# A nanobody against a putative PIN family toxin from Candidatus Gottesmanbacteria

The binder covers a largely helical surface of this putative toxin-antitoxin system component, where nonpolar side chains lie among charged ones. All structures and effects on binding described here are computed, and none has been checked by experiment.

Target sequence: MVVDTNVLIRALLKPDSSDGLVIRRAVEGKLDLFFSLKLITELKRTLTYKRIRKRAVTNDDVKIFLKTLLTFGNITSITEKINLCRDPDDNELLSIAVSIYKDSPVYLVTADKDLLVLKGKIEKVMIVTPQEFLRLRK

Starting nanobody: QVKLEESGGGLVQAGGSLRLSCAASGRIGSYYVMGWFRQTPGKERELVAAILLVNGKTHYADSVKGRFTISRDNAKSTVYLQMNSLKPEDTAVYYCAAWNFLALPYYWGPGTQVTVSS

Computed backbone of the complex, before any changes:
Amino acid sequence: MVVDTNVLIRALLKPDSSDGLVIRRAVEGKLDLFFSLKLITELKRTLTYKRIRKRAVTNDDVKIFLKTLLTFGNITSITEKINLCRDPDDNELLSIAVSIYKDSPVYLVTADKDLLVLKGKIEKVMIVTPQEFLRLRK
Amino acid sequence: QVKLEESGGGLVQAGGSLRLSCAASGRIGSYYVMGWFRQTPGKERELVAAILLVNGKTHYADSVKGRFTISRDNAKSTVYLQMNSLKPEDTAVYYCAAWNFLALPYYWGPGTQVTVSS
Repeated sequence: MVVDTNVLIRALLKPDSSDGLVIRRAVEGKLDLFFSLKLITELKRTLTYKRIRKRAVTNDDVKIFLKTLLTFGNITSITEKINLCRDPDDNELLSIAVSIYKDSPVYLVTADKDLLVLKGKIEKVMIVTPQEFLRLRK
Repeated sequence: QVKLEESGGGLVQAGGSLRLSCAASGRIGSYYVMGWFRQTPGKERELVAAILLVNGKTHYADSVKGRFTISRDNAKSTVYLQMNSLKPEDTAVYYCAAWNFLALPYYWGPGTQVTVSS
């Protein structure tokens, strides 16, 4: 499955939220989490900005989080590009999802309306909200 | 609350072997990572080995690949570090740790000393 960067950030900041539960449910259900190096680089950059608000998250927490994703996640090469969105980051998420497609649709978990309007329009990708994912994956 | 306790440390000659154990009291969910860090005086803790509990996927520091093996016994809530071909450079306090895929919460054991004599 592919997870929107904002869902990952919110999951780190509020692990007990629905965003955090998405990650927990996916890992417990043995779903592989897929990333690109570009996605991880942008995630690191964004979490550096959040350091100013570090009541919940320290620099060490960010390092451990990123290390865990790199070590136990799956870093994917982009073999098929999607350019359906204005935001390059949304296109990166779609491109990861289509690149890892095999024989069943790939989950893309997001709350971004620009991605959600594409529901049902990309056969290889099942675009869902965190709440929809939790309902479908017990 | 999870509590971790290491055992199996001690003094061993170079080329020897030790097996560290880390027993968890309390329940650790399958989405957790468990692993071993080591620390020498004046340096930061270094990740040595880790295992993702749900699927058994492992990770090793380059300095210990081929010599150390991490494993787990789900029924006993215990992880093991088999340390072979020990070198004086492996001398450190070894800490068991448990964390989840989102980093927090993070649990540490009190540490066990491993000393490798030349």

Numbering runs sequentially along each chain, without an antibody scheme, and every substitution is in the binder. At the start, CDR1 lies against target Arg24, Val27 and Glu28, much of CDR2 gathers around target Phe72, and CDR3 reaches from target Ala11 across to Ile64 and Thr68. Each candidate is compared with the current lead, initially the starting nanobody.

## S30F and A103E

The predicted effect of S30F with A103E is strongly negative, and no reliable complex emerges. Binder Ser30 only grazes target Glu28, while Ala103 sits against target Ile64 and Phe65. Glutamate may be too large and charged for that nonpolar spot, though the added phenylalanine could also contribute.

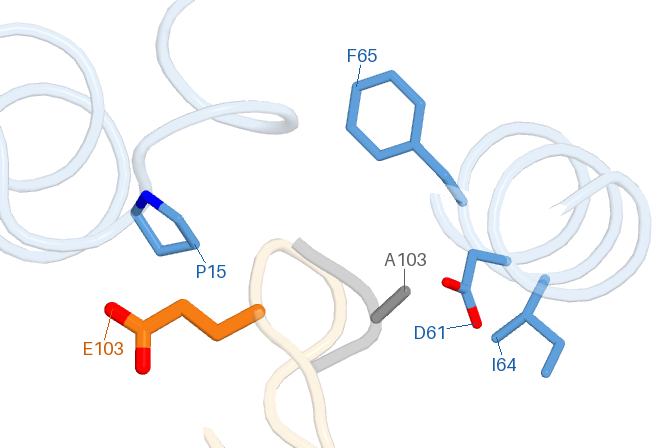
A103E laid onto the earlier pose near target Pro15, Asp61, Ile64 and Phe65, with the old side chain gray, the new one orange and target residues blue. Each close-up shows one of several predicted models, with close polar atoms joined by dashes; only those that persist from model to model count as bonds in the text.

## V33I and L102I

V33I with L102I is expected to enhance affinity, and this candidate becomes the current lead. Binder residue 33 stays against target Phe72. In CDR3, Ile102 keeps target Ala11, Pro15 and Ile23 and trades Gly20 for Phe65, so its different branching may fit this hydrophobic patch better.

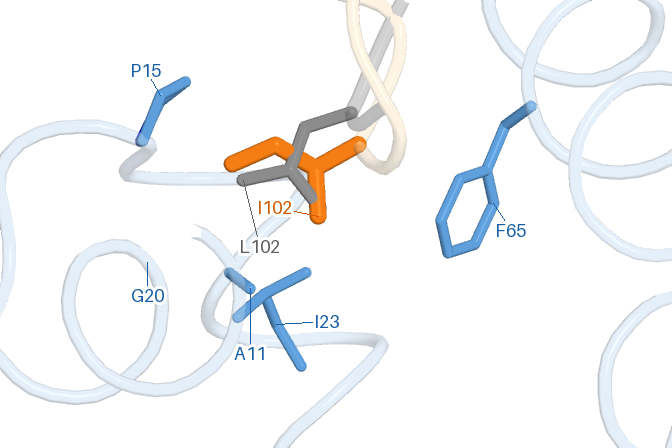
L102I among target Ala11, Pro15, Gly20, Ile23 and Phe65.

## S30G and I33V

S30G with I33V is predicted to be harmless but no help, so the lead stays. Binder residue 30 remains peripheral, Val33 still meets target Phe72, and binder Lys57 gains a hydrogen bond to the target Thr71 backbone. Restoring valine at no apparent cost hints that L102I drove the earlier gain, although S30G clouds the comparison.

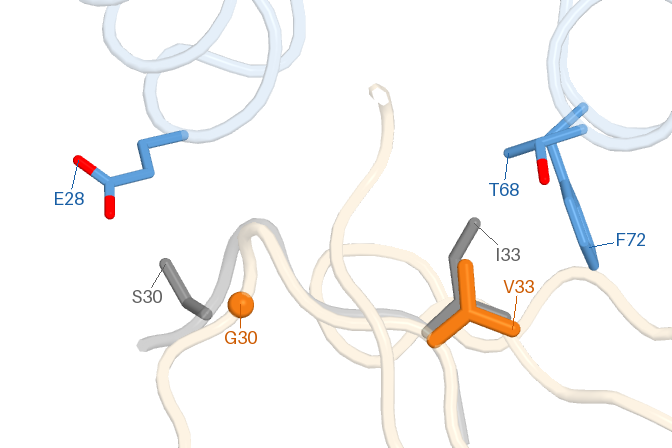
I33V and S30G with target Glu28, Thr68 and Phe72.

## Y31L and Y106F

With Y31L and Y106F, predicted affinity falls sharply, and neither is kept. In CDR1, Leu31 retains tyrosine's contacts with target Arg24 and Val27 but loses Glu28, as does binder Val54. In CDR3, Phe106 still touches target Ile64. Both substitutions remove a hydroxyl, which may matter on this partly charged surface.

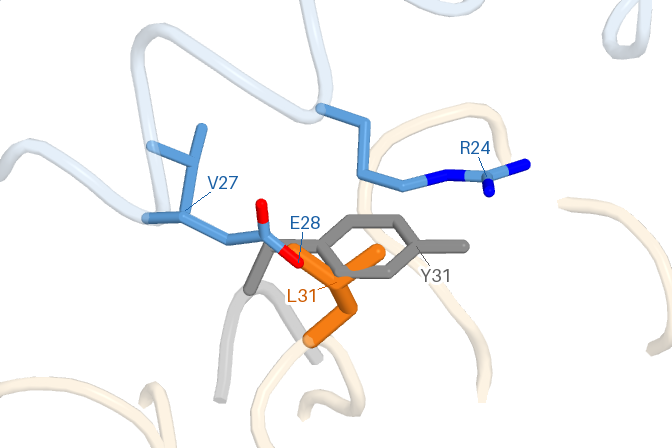
Y31L beside target Arg24, Val27 and Glu28.

## Y31I and A50V

Y31I with A50V is computed to be highly unfavorable, yielding no dependable binding geometry, and is dropped. Isoleucine offers no polar group to the charged target neighbors of Tyr31, Arg24 and Glu28. Binder Ala50 already touches target Phe72, so valine may crowd that ring.

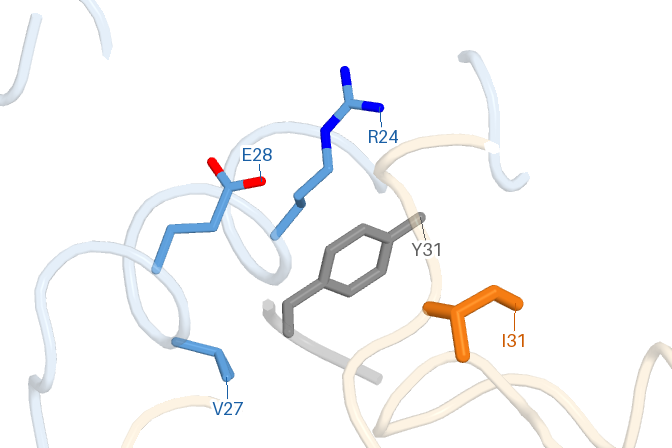
Y31I laid onto the earlier pose, with target Arg24, Val27 and Glu28.

## Y31R and A103S

Y31R with A103S is expected to reduce affinity greatly, leaving the lead unchanged. The binder shifts, and Arg31 leaves tyrosine's site for a hydrogen bond to the target Lys30 backbone and a salt bridge with target Asp32. Ser103 loses target Ile64 and hardly reaches Phe65, while binder Trp99 loses its hydrogen bond to target Thr68. The new polar contacts apparently cannot repay these losses.

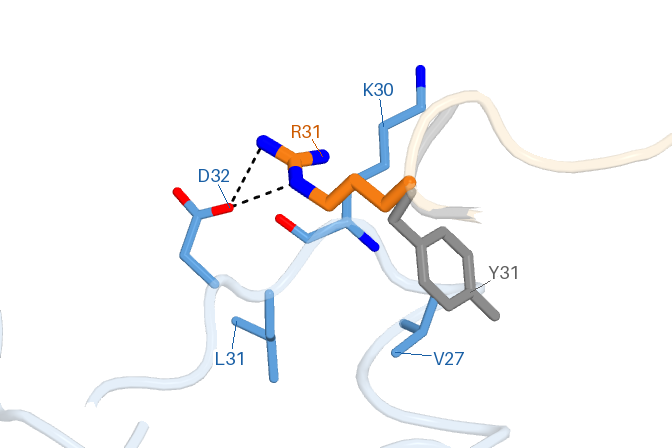
Y31R near target Val27, Lys30 and Asp32, with the old binder laid onto the new pose.

## N100T and L104R

Predicted affinity rises with N100T and L104R, and both are carried forward. Binder residue 100 only brushes target Thr68 before and after. Where Leu104 simply rested against target Asp61, Arg104 forms a salt bridge with it, lies along target Leu12 and Pro15, and hydrogen bonds to the backbone of target Leu12, Leu13 and Ala56. Arginine's reach and hydrogen bond donors plausibly explain the gain, though it is not tested alone.

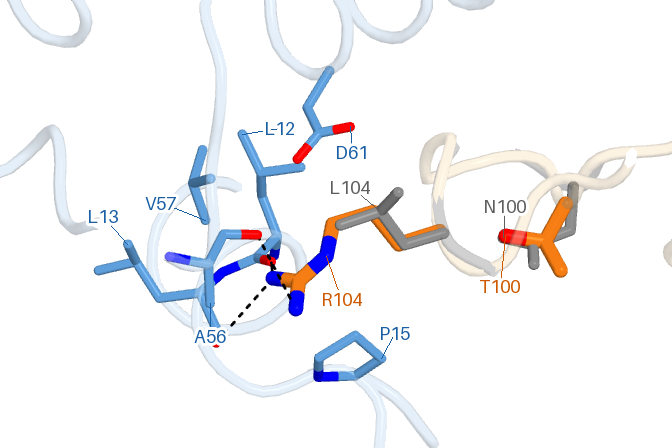
L104R and N100T with target Leu12, Leu13, Pro15, Ala56 and Asp61.

## W99N and A103V

W99N with A103V is predicted to be very harmful, and the candidate, lacking a credible docked structure, is set aside. Binder Trp99 covers target Ile64 and hydrogen bonds to Thr68, a span asparagine probably cannot match. Valine at 103 is nonpolar but may overfill alanine's place beside target Ile64 and Phe65.

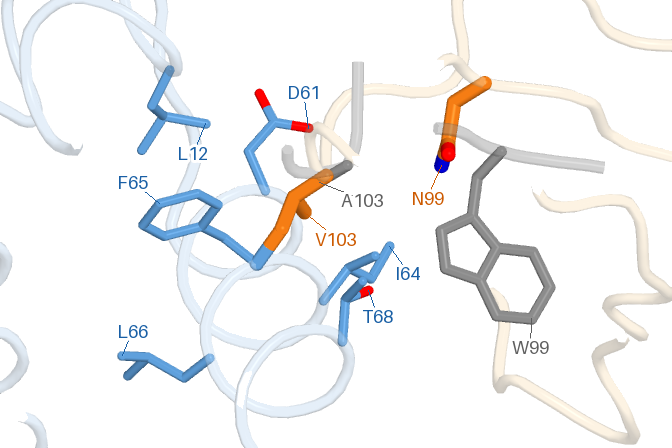
A103V and W99N near target Asp61, Ile64, Phe65 and Thr68.

## A50Y and R104N

A50Y with R104N has a large negative predicted effect, again without a trustworthy pose, and is not adopted. Tyrosine puts a bulky ring where alanine meets target Phe72. Asparagine lacks the charge to pair with target Asp61 and is probably too short for arginine's backbone bonds.

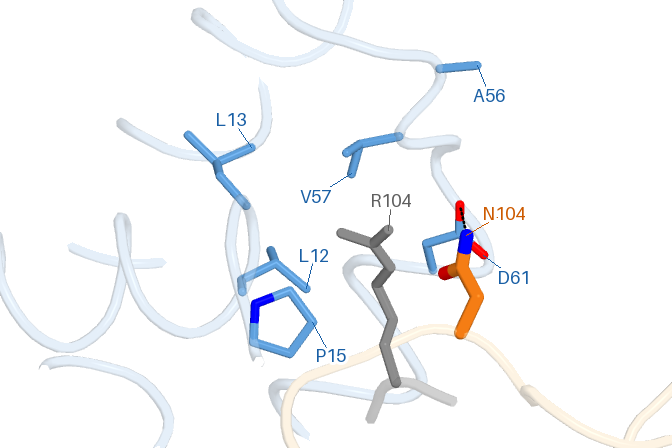
R104N with target Leu12, Leu13, Pro15, Ala56 and Asp61.

## Y31Q and L52F

Y31Q with L52F is computed to be strongly unfavorable, so the lead holds. The binder moves: Gln31 leaves the target Arg24 region for Phe72, and Phe52 leaves that ring for target Lys67 and Thr68. Binder Ile33 and Ala50 also lose target Phe72, suggesting that the original cluster around it is the better arrangement.

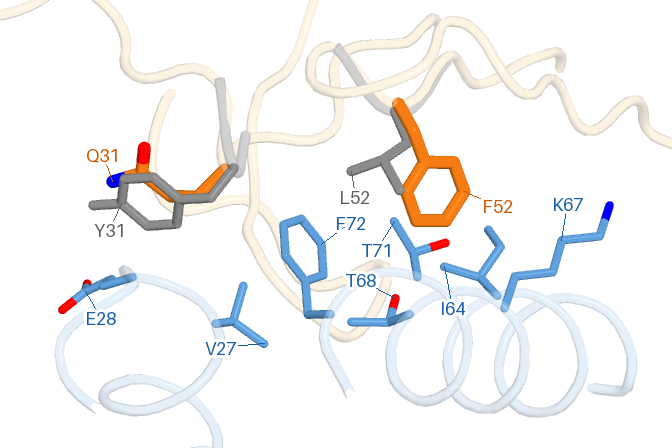
Y31Q and L52F near target Val27, Glu28, Lys67, Thr68 and Phe72, with the old binder laid onto the new pose.

## I51R and V54T

Predicted affinity is essentially unchanged by I51R and V54T, and neither is retained. Binder residue 51 has only marginal contact with target Phe72 in either form. Thr54 touches target Val27 in place of valine's Glu28 and Lys30, so this edge of CDR2 seems tolerant.

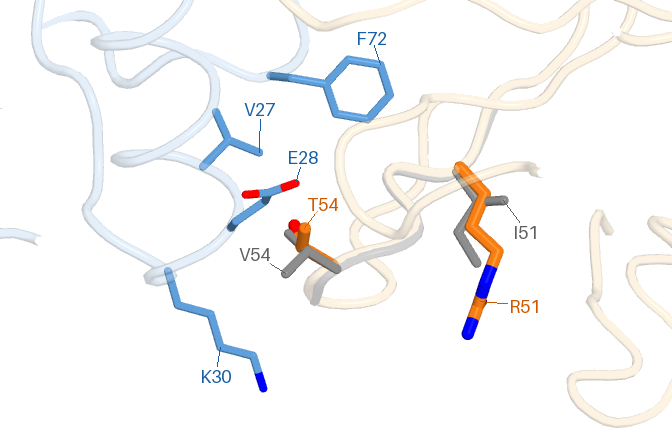
V54T and I51R with target Val27, Glu28, Lys30 and Phe72.

## Y31R and I102F

Y31R with I102F is expected to reduce affinity severely and is discarded. The pose shifts, with Arg31 again pairing with target Asp32. Phe102 keeps target Phe65 but abandons Ala11, Pro15 and Ile23 for Thr68 and Phe72, and binder Trp99 loses its bond to target Thr68. The ring may not fit isoleucine's site, but the earlier Y31R candidate shifts too, so the cause is uncertain.

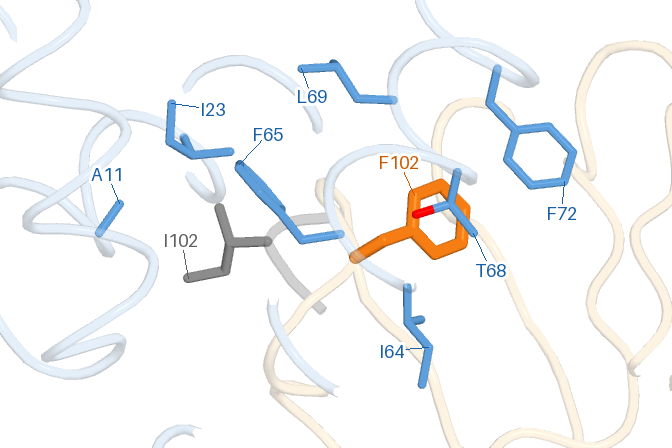
I102F among target Ala11, Ile23, Phe65, Thr68 and Phe72.

## Y31D and Y106H

Y31D with Y106H is predicted to be helpful, making this the current lead. Asp31 keeps tyrosine's contacts with target Arg24, Val27 and Glu28 and adds a salt bridge to Arg24, which binder Thr100 and Ile102 now also touch. His106 preserves the hydrogen bond to target Asp61 that Tyr106 makes in the outgoing lead, along with the Ile64 contact. Charge complementarity at 31 is the likelier cause, though histidine may contribute.

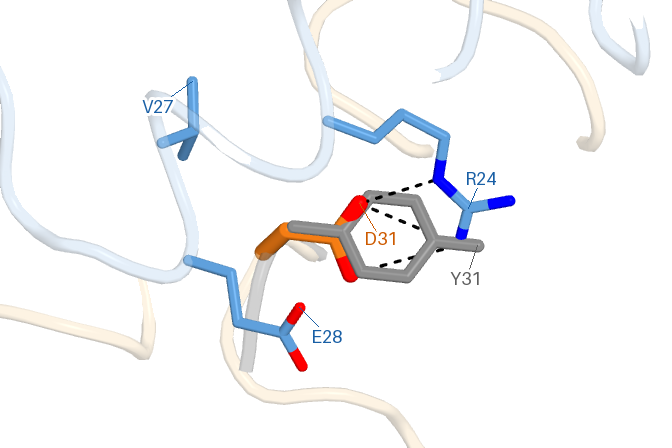
Y31D beside target Arg24, Val27 and Glu28.

## T100N and F101L

The predicted effect of T100N with F101L is negative, and the lead stands. Asn100 has only a faint contact with target Arg24. Leu101 keeps target Ile23, Val27, Leu33, Thr68 and Leu69 but loses Phe72, and binder Ile102 loses target Phe65. An aromatic ring probably fills this hydrophobic site more completely.

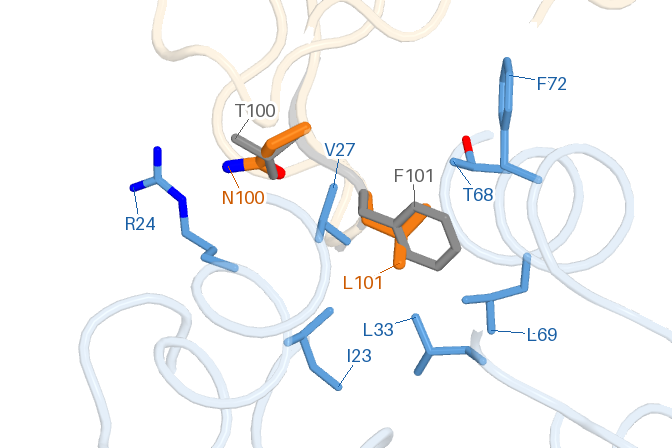
F101L and T100N with target Ile23, Arg24, Val27, Leu33, Leu69 and Phe72.

## Y32K and H59T

Predicted affinity falls with Y32K and H59T, so both are left out. Thr59 keeps histidine's contact with target Thr71 and adds Phe72. Binder Tyr32 skims target Arg24, whereas Lys32 makes no stable contact, and both the Asp31 salt bridge and the Thr100 contact with Arg24 disappear. A nearby positive charge may disturb that arginine.

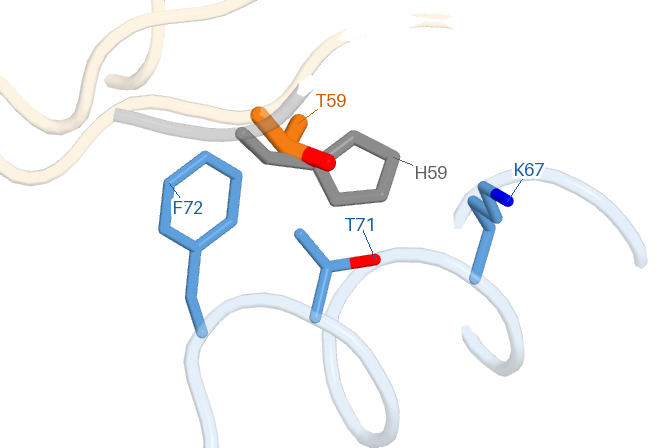
H59T with target Lys67, Thr71 and Phe72.

## D31G and I102P

D31G with I102P is predicted to be very harmful and is not kept. Glycine gives up the salt bridge to target Arg24. Pro102 gains target Leu69 but loses Pro15, Gly20 and Arg24, and may distort the loop. In the framework, binder Glu44 loses its salt bridge with target Lys63 and ends up near the like-charged Asp60.

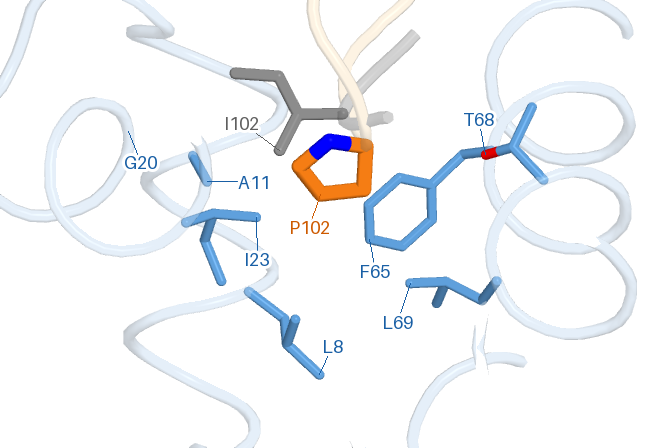
I102P among target Ala11, Gly20, Ile23, Phe65 and Leu69.

## S30Y and W99L

S30Y with W99L is expected to reduce affinity substantially, and the lead is unchanged. Tyr30 finds no consistent partner. Leu99 scarcely reaches target Ile64 and cannot donate tryptophan's hydrogen bond to Thr68, while binder Ile102 and Arg104 also lose some packing. The indole seems to supply both bulk and a donor.

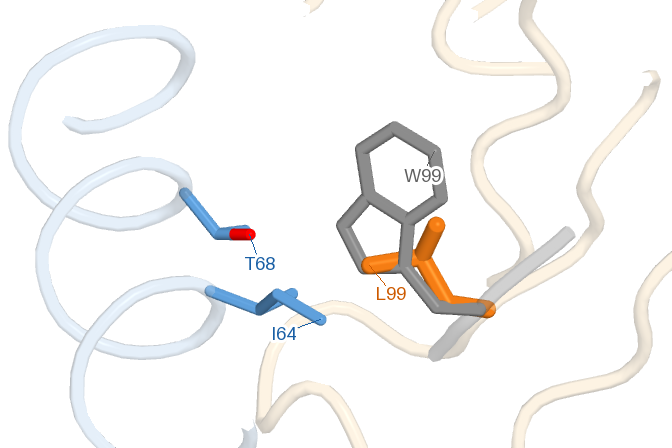
W99L with target Ile64 and Thr68.

## The resulting design

The best design combines Y31D, V33I, N100T, L102I, L104R and Y106H. Its modeled interface is confident, and its predicted binding is far better than that of the starting nanobody.

Final sequence: QVKLEESGGGLVQAGGSLRLSCAASGRIGSDYIMGWFRQTPGKERELVAAILLVNGKTHYADSVKGRFTISRDNAKSTVYLQMNSLKPEDTAVYYCAAWTFIARPHYWGPGTQVTVSS

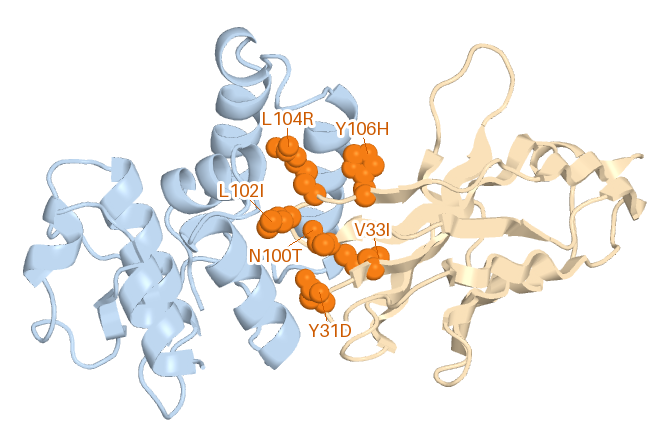
The final complex, with the target pale blue, the binder pale orange and side chains that differ from the start as orange spheres.

## What this target wants

Because substitutions come in pairs, preferences at single positions are inferences. The predictions favor a hydrophobic CDR3 center: Phe101 between target Ile23, Leu69 and Phe72, Ile102 between target Ala11 and Phe65, and a small Ala103 against target Ile64. Trp99 adds packing and a hydrogen bond to target Thr68. Around target Phe72, they favor aliphatic binder side chains, with isoleucine or valine at 33, alanine at 50 and leucine at 52.

At the edges, the models favor complementary charges: binder Asp31 for target Arg24, and binder Arg104 for target Asp61 and the nearby backbone. A hydrogen-bonding ring at 106 also suits Asp61, and Thr100 lies against Arg24. Binder positions 51 and 54 appear more forgiving.

The predictions argue against enlarging binder residues 50, 52 or 103, shrinking 99 or 101, and placing phenylalanine or proline at 102. They also disfavor aliphatic residues, glutamine or glycine at 31, and positive charge at 31 or 32.